A glutamate on a loop of the target, the C-terminal domain of the RNA polymerase alpha chain, stood out at the binding site: the starting nanobody met it with a salt bridge, hydrogen bonds and close packing. The rest of the site mixed nonpolar side chains with charged and polar ones. All structures and binding outcomes described here were predicted by computer, and none was measured.

Target sequence: MDSFSQSNHFLLNLPITELSLSENFKLRSKLMGFFTLQDIIGTNQKDLHELEDYSEHWYFEFVDFLRRKDLLNLLG

Starting nanobody: EVQLVESGGGVVQPGGSLRLSCAASGFIMSKVMMVWYRQAAGIERELIARIGPFGNTNYVDSVKGRFTISRDNSENTMYLQMNSLRAEDTGLYYCAKLHLLDDDVTVIFIWGQGTLVTVSS

This is the structural model for those sequences.
């Protein structure tokens, strides 16, 4: 239950460093040039998989975070 | 083999300009974070600019507005345009490729040889 669920969109534009995500997630995101979650959402899946610092664990953590915040529908 | 070769350094007067190049081989520059560092005598290397895979750039305050990092993907080459040069910009300029190792905590830098910039007083 979360009385604020309809407005979790603000999380997408916070610096990733401020979110409750692992240190590995924060570091890989920085190396791939992502400052916010919105930067990741806005990236084509094909282009994302071509980045050297992409990992399946990183992507699963991203998806899981969105699921936990009721934002998973934004992936499309 | 991953290699980085810097060029374009030289001697300039205060207020002058230089354009540094960093030619890469052995990897695709647009798929990684690339950086410029510099090292003045008696101090450790310092980050001055970076460019991400999608072209996002960041600069330290001391060079902001004077230096511009860019990349030509067709030439696999990164550039640093340096304008309004000052004596404090004197130093050895390096480009580097960053990579996170499988331990998820160690970042490896692959450095070029460096190119010397001297701003004469």
């Amino acid at each position: 239950m979360d009385s604020f669920s309809q407005s979790n969109h603000f999380l997408l534009n916070l610096p990733i460093t401020e979110l409750s995500l692992s240190e590995n997630f924060k570091l890989r995101s920085k190396l791939m040039g992502f400052f916010t979650l919105q930067d990741i959402i806005g990236t084509n899946q094909k282009d994302l998989h071509e980045l050297e610092d992409y990992s399946e664990h990183w992507y699963f953590e991203f998806v899981d975070f969105l699921r936990r915040k009721d934002l998973l529908n934004l992936l499309g | 083999e991953v290699q980085l070769v810097e060029s374009g350094g030289g001697v300039v007067q205060p207020g002058g300009s230089l354009r540094l190049s960093c030619a890469a081989s052995g990897f695709i520059m647009s798929k990684v974070m690339m950086v410029w560092y510099r090292q003045a005598a008696g101090i450790e290397r310092e980050l001055i600019a970076r460019i991400g895979p999608f072209g996002n750039t960041n600069y330290v305050d001391s060079v902001k507005g004077r230096f511009t990092i860019s990349r030509d993907n067709s030439e696999n080459t990164m550039y640093l345009q340096m304008n309004s040069l000052r004596a404090e910009d004197t130093g050895l300029y390096y480009c580097a490729k960053l990579h996170l190792l499988d331990d998820d905590v160690t970042v490896i830098f692959i450095w070029g040889q460096g190119t010397l910039v001297t701003v004469s007083s």

Residues are numbered sequentially along each chain, without an antibody numbering scheme. The glutamate, target Glu52, was engaged by binder Lys31 and Val32 in CDR1 and by Lys97 and His99 in CDR3. The binder's CDR2 lay against target Met32, Phe34 and Leu51, while CDR3 also covered the target's helical residues Asn24, Leu27, Arg28 and Leu31. Each trial was made from, and compared with, the best design up to that point, here called the parent sequence.

## Trial 1: Arg50Lys

With Arg50Lys in CDR2, the predicted complex was about as tight as with the parent sequence. The arginine had placed its positive charge near that of target Lys30, whereas the lysine made no lasting contact. Binder His99 also lost its hydrogen bond to target Glu52, which may have offset any relief from repulsion. The edit was not kept.

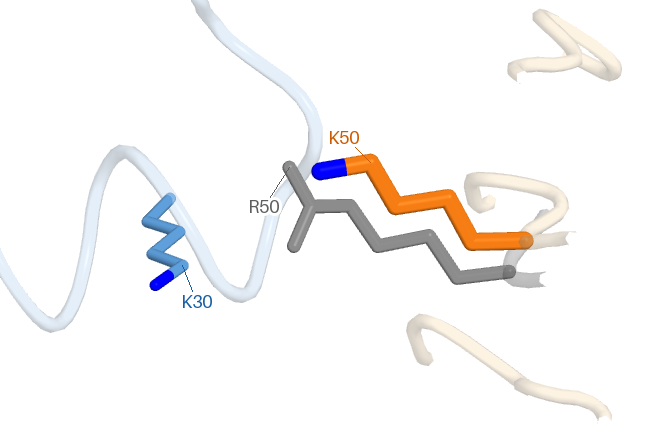
Arg50Lys near target Lys30, with the old side chain in gray, the new one in orange and the target in blue. These views use one predicted model apiece and draw its polar contacts as dashes; the text counts only contacts that most of the models share.

## Trial 2: Met33Asp and Pro53Lys

The variant with Met33Asp in CDR1 and Pro53Lys in CDR2 was expected to bind far less tightly than the parent sequence. Binder Met33 had rested on target Leu31, and binder Pro53 on target Met32 and Leu51; the variant could not be placed reliably. Burying charges against nonpolar side chains probably cost too much, although the blame could not be divided between the edits. Both were dropped.

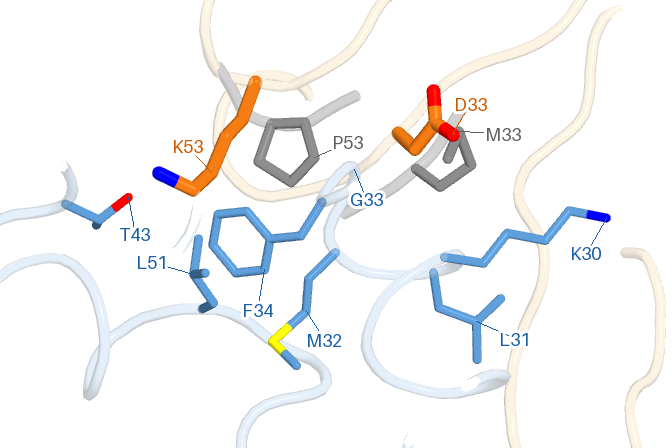
Pro53Lys and Met33Asp, with target residues including Leu31, Met32 and Leu51.

## Trial 3: Lys31Arg and Val32His

The predicted effect of Lys31Arg with Val32His, both in CDR1, was to reduce binding. In the parent sequence, binder Lys31 lay against target Glu50 and shared a main-chain hydrogen bond with target Glu52, which binder Val32 also touched. No dependable arrangement emerged for the variant. The larger, more polar histidine may have fitted poorly, but neither edit was tested separately, and neither was retained from this trial.

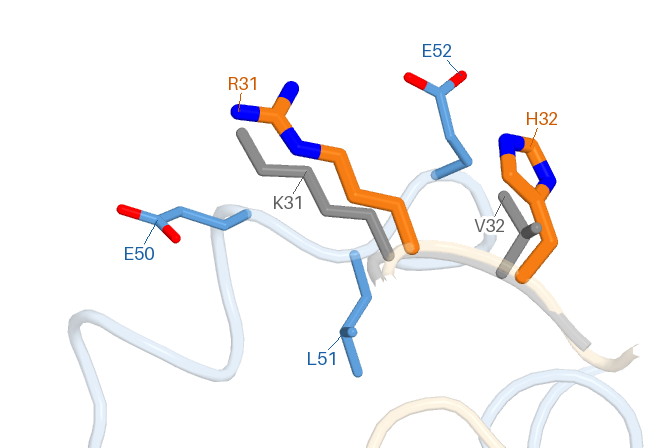
Lys31Arg and Val32His beside target Glu50, Leu51 and Glu52.

## Trial 4: Lys31Tyr

Taken alone, Lys31Tyr gave a variant predicted to bind about as tightly as the parent sequence. Tyrosine preserved both the packing against target Glu50 and the main-chain hydrogen bond with target Glu52. Such a bond needs no particular side chain, which may explain why the positive charge appeared dispensable. The parent sequence stayed unchanged.

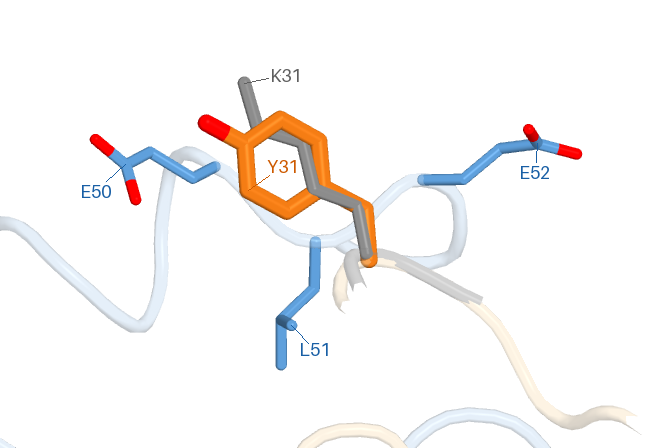
Lys31Tyr beside target Glu50, Leu51 and Glu52.

## Trial 5: Gly52Ala

The complex formed by the binder bearing Gly52Ala in CDR2 was predicted to be tighter than with the parent sequence. Glycine had made no persistent contact, and alanine only grazed target Gly33. So light a touch hardly explains the gain; alanine, being less flexible, may have steadied the loop carrying binder Pro53 and Phe54. The edit was carried forward.

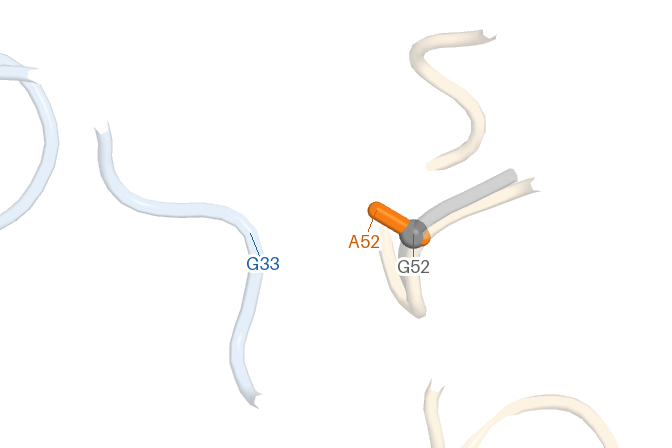
Gly52Ala next to target Gly33.

## Trial 6: Val32Arg and Phe54His

The variant combining Val32Arg in CDR1 with Phe54His in CDR2 was expected to bind much less tightly than the new parent sequence. The valine had touched target Glu52, and the phenylalanine had nestled among target Phe34, Thr43, Asp47 and Leu51. The variant had no trustworthy binding geometry. Crowding by arginine, the polarity of histidine, or both could have been responsible. The pair was discarded.

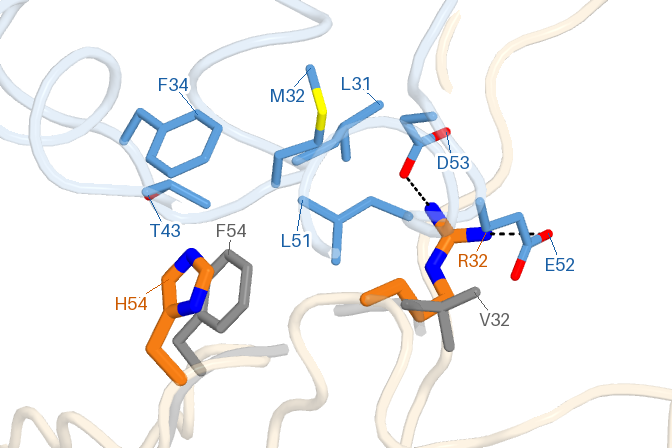
Phe54His and Val32Arg, with target residues including Phe34, Thr43, Leu51 and Glu52.

## Trial 7: Lys97Asn

Relative to the parent sequence, Lys97Asn in CDR3 sharply reduced predicted binding. The lysine had formed a salt bridge with target Glu52, and without it the binder could not be positioned with confidence. Asparagine is neutral and shorter, so the result suggested that this glutamate needed a positive partner with enough reach. Lysine was retained.

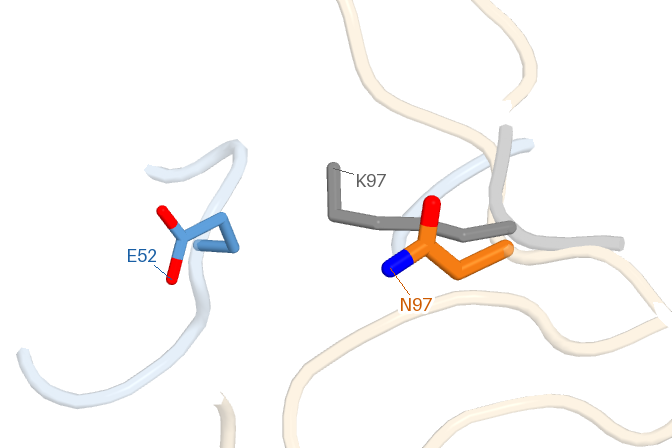
Lys97Asn opposite target Glu52.

## Trial 8: Lys31Arg and Val105Leu

Taken together, Lys31Arg in CDR1 and Val105Leu in CDR3 gave a variant predicted to bind more tightly than the parent sequence. The valine had merely brushed target Leu27, whereas the longer leucine settled against target Glu23 and Asn24. Arginine kept the packing with target Glu50 and the main-chain bond to Glu52, but lacked the salt bridge to Glu50 that lysine made in this parent. Binder Leu100 also lost contact with target Leu31.

The new leucine contacts offered a plausible source of the gain, though no variant isolated that edit. Both edits were carried forward.

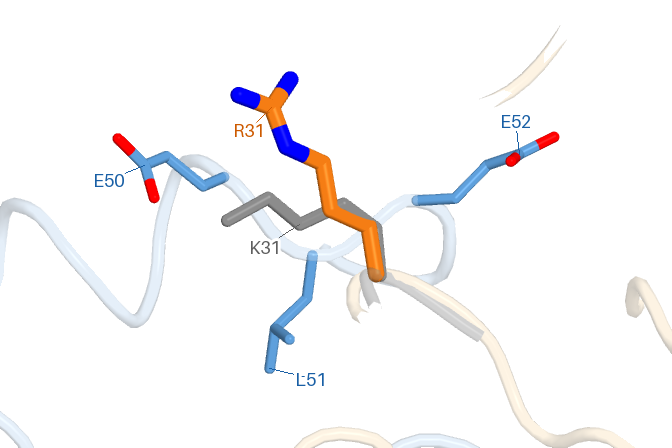
Lys31Arg beside target Glu50, Leu51 and Glu52.

## Trial 9: Phe54Thr and Asp104His

With Phe54Thr in CDR2 and Asp104His in CDR3, the modelled complex was looser than with the parent sequence. The small threonine touched target Gly33 and Phe34 but no longer reached Thr43, Asp47 or Leu51. At binder position 104, aspartate and histidine alike bonded to target Asn24 through their main chain. Lost aromatic packing therefore seemed the likelier cause, without excluding a part for histidine. Neither edit was kept.

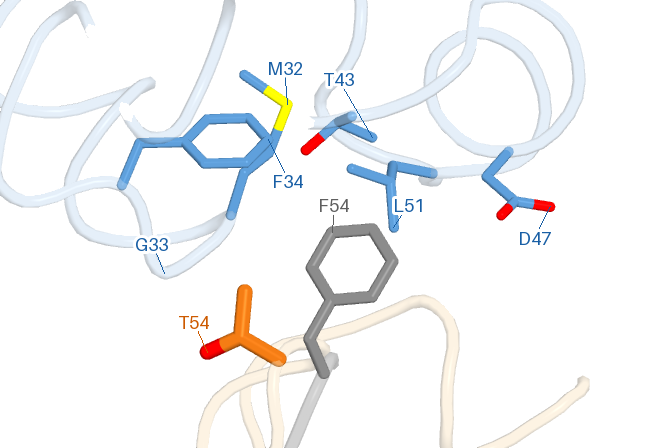
Phe54Thr, with target residues including Gly33, Phe34, Thr43, Asp47 and Leu51.

## Trial 10: Asn56Ser and Leu100Phe

The variant with Asn56Ser in CDR2 and Leu100Phe in CDR3 was expected to bind less tightly than the parent sequence. Binder position 56 had no stable contact in either design. Phenylalanine kept leucine's contacts with target Leu27, Arg28 and Asp53, and both it and binder Val107 gained packing against target Leu31. However, hydrogen bonds were lost between binder His99 and target Asp53, and between the main chain of binder Leu101 and target Arg28. The ring may have shifted CDR3 unfavorably, though the serine could also have contributed. Both edits were set aside.

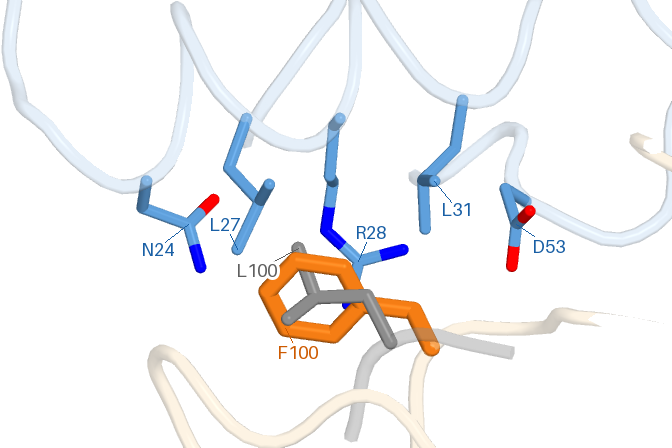
Leu100Phe among target Asn24, Leu27, Arg28, Leu31 and Asp53.

## Trial 11: Asp104Gly

The computed effect of Asp104Gly in CDR3 was to improve binding over the parent sequence. The main-chain hydrogen bond to target Asn24 survived removal of the side chain. Elsewhere, binder His99 and Leu100 lost their hydrogen bonds to target Asp53, and binder Leu101 its bond to target Arg28, so the contacts did not account for the gain. Glycine may have eased a turn in the loop, or helped by removing a negative charge near an acidic surface. The edit was carried forward.

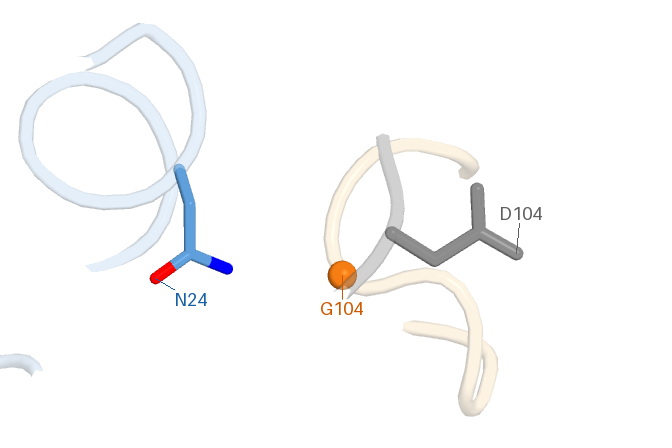
Asp104Gly next to target Asn24.

## Trial 12: Pro53Trp

On its own, Pro53Trp in CDR2 gave a variant predicted to bind far less tightly than the parent sequence. Proline had sat against target Met32 and Leu51. Tryptophan left Met32 and lay against target Thr43, Asp47 and Leu51, the very residues that binder Phe54 now lost. The bulky indole apparently displaced its neighbor, and the edit was rejected.

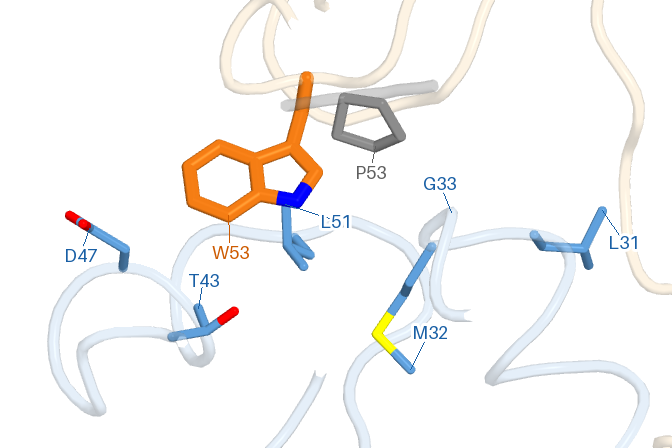
Pro53Trp, with target residues including Met32, Thr43, Asp47 and Leu51.

## Trial 13: Phe54Trp

The complex formed by the binder bearing Phe54Trp was predicted to be looser than with the parent sequence. Tryptophan maintained the CDR2 contacts with target Phe34, Thr43, Asp47 and Leu51, and added a hydrogen bond to the main chain of target Met32. These contacts left the decline unexplained, although the larger ring may have fitted less comfortably. Phenylalanine stayed.

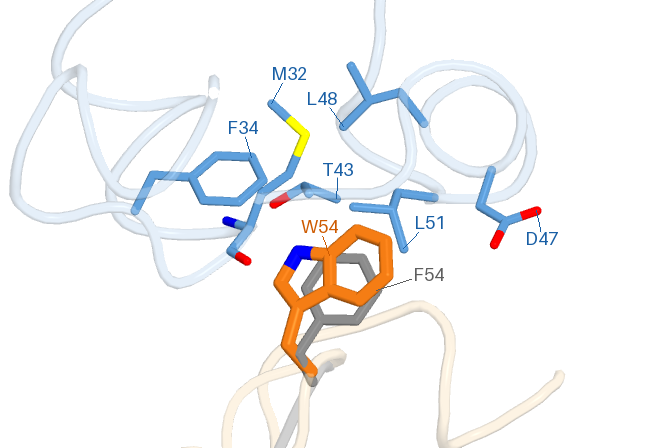
Phe54Trp, with target residues including Met32, Phe34, Thr43, Asp47 and Leu51.

## Trial 14: Leu100Tyr

The Leu100Tyr variant was expected to bind much more weakly than the parent sequence. This CDR3 leucine had leaned on target Arg28, and with tyrosine no reliable complex was obtained. As with the earlier phenylalanine variant, the result was consistent with a space poorly shaped for an aromatic ring. The edit was dropped.

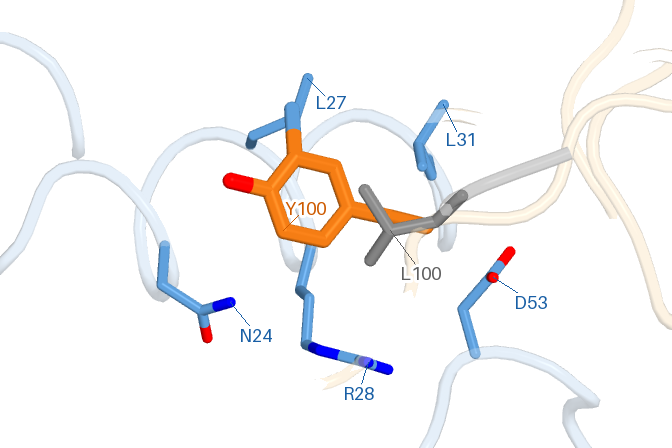
Leu100Tyr among target Asn24, Leu27, Arg28, Leu31 and Asp53.

## Trial 15: Met33Tyr

Met33Tyr in CDR1 greatly reduced predicted binding relative to the parent sequence. Both side chains lay against target Leu31, so the contacts offered no explanation. A flexible, nonpolar methionine may adapt to that leucine in a way that neither a rigid phenol nor the aspartate tried earlier could. Methionine was retained.

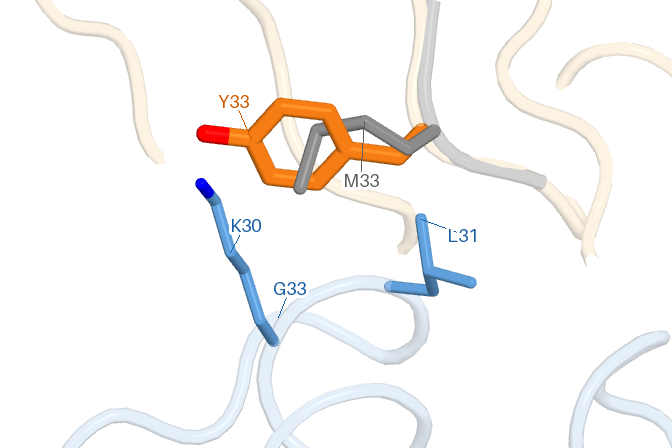
Met33Tyr near target Lys30, Leu31 and Gly33.

## Trial 16: Leu100Asp

Taken alone, Leu100Asp gave a variant computed to bind far less tightly than the parent sequence. Aspartate could in principle have paired with target Arg28, against which the leucine rested, but no convincing bound arrangement appeared. Together with the aromatic replacements, this suggested that the position called for a nonpolar side chain of moderate size. Leucine remained.

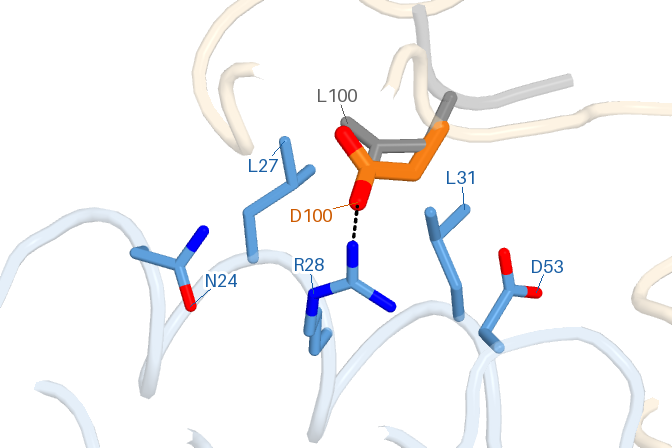
Leu100Asp among target Asn24, Leu27, Arg28, Leu31 and Asp53.

## Trial 17: Arg31His

With Arg31His in CDR1, the predicted complex was essentially as tight as with the parent sequence. Histidine preserved the packing against target Glu50 and the main-chain bond with target Glu52, and added a hydrogen bond to the backbone of Glu50 without evident benefit. As with tyrosine, the shared contacts seemed to matter more than the identity of the side chain. Arginine was kept.

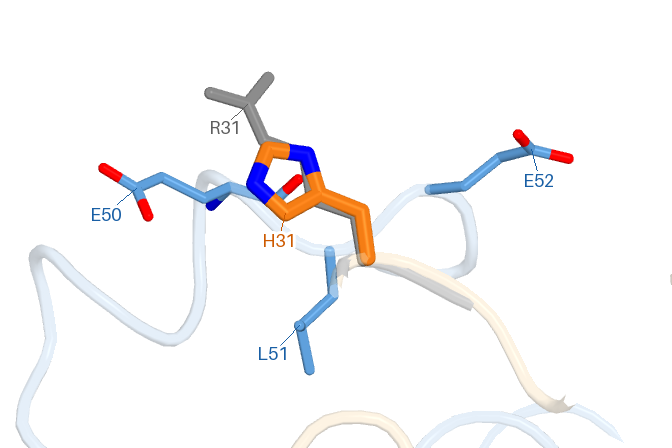
Arg31His beside target Glu50, Leu51 and Glu52.

## The resulting design and the site's preferences

The best design of the series was that of trial 11, which differed from the start by Lys31Arg, Gly52Ala, Asp104Gly and Val105Leu. Its predicted binding was far better than that of the starting nanobody, and its interface was modelled with moderate confidence.

Final nanobody: EVQLVESGGGVVQPGGSLRLSCAASGFIMSRVMMVWYRQAAGIERELIARIAPFGNTNYVDSVKGRFTISRDNSENTMYLQMNSLRAEDTGLYYCAKLHLLDDGLTVIFIWGQGTLVTVSS

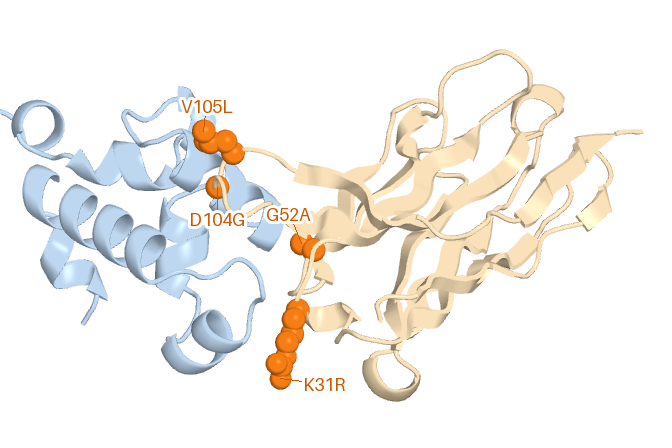
The whole final complex, with the target in pale blue, the binder in pale orange and the side chains that differ from the start as orange spheres.

The predictions favored a binder that met target Glu52 with a long, positive side chain, Lys97, supported by packing from binder Val32 and a main-chain hydrogen bond from position 31, where several side chains were tolerated. They also favored nonpolar residues of closely matched size: binder Met33 on target Leu31, which binder Leu98 and Val107 also covered; a compact Pro53 on target Met32 and Leu51; Phe54 among target Phe34, Thr43, Asp47 and Leu51; and an aliphatic Leu100 against target Arg28. Around this core, the preferred binder had alanine at 52, glycine at 104 and, in an edit tested only alongside Lys31Arg, leucine at 105 against target Glu23.

The predictions argued against replacing binder Lys97 with a short neutral residue, putting bulky rings at binder positions 33, 53 or 100, enlarging Phe54, or placing an acid at 100. Less directly, paired edits counted against charges at 33 and 53, larger polar residues at 32, and smaller or more polar ones at 54. At this site, a side chain that fitted the available space appeared to be worth more than one that merely added contacts.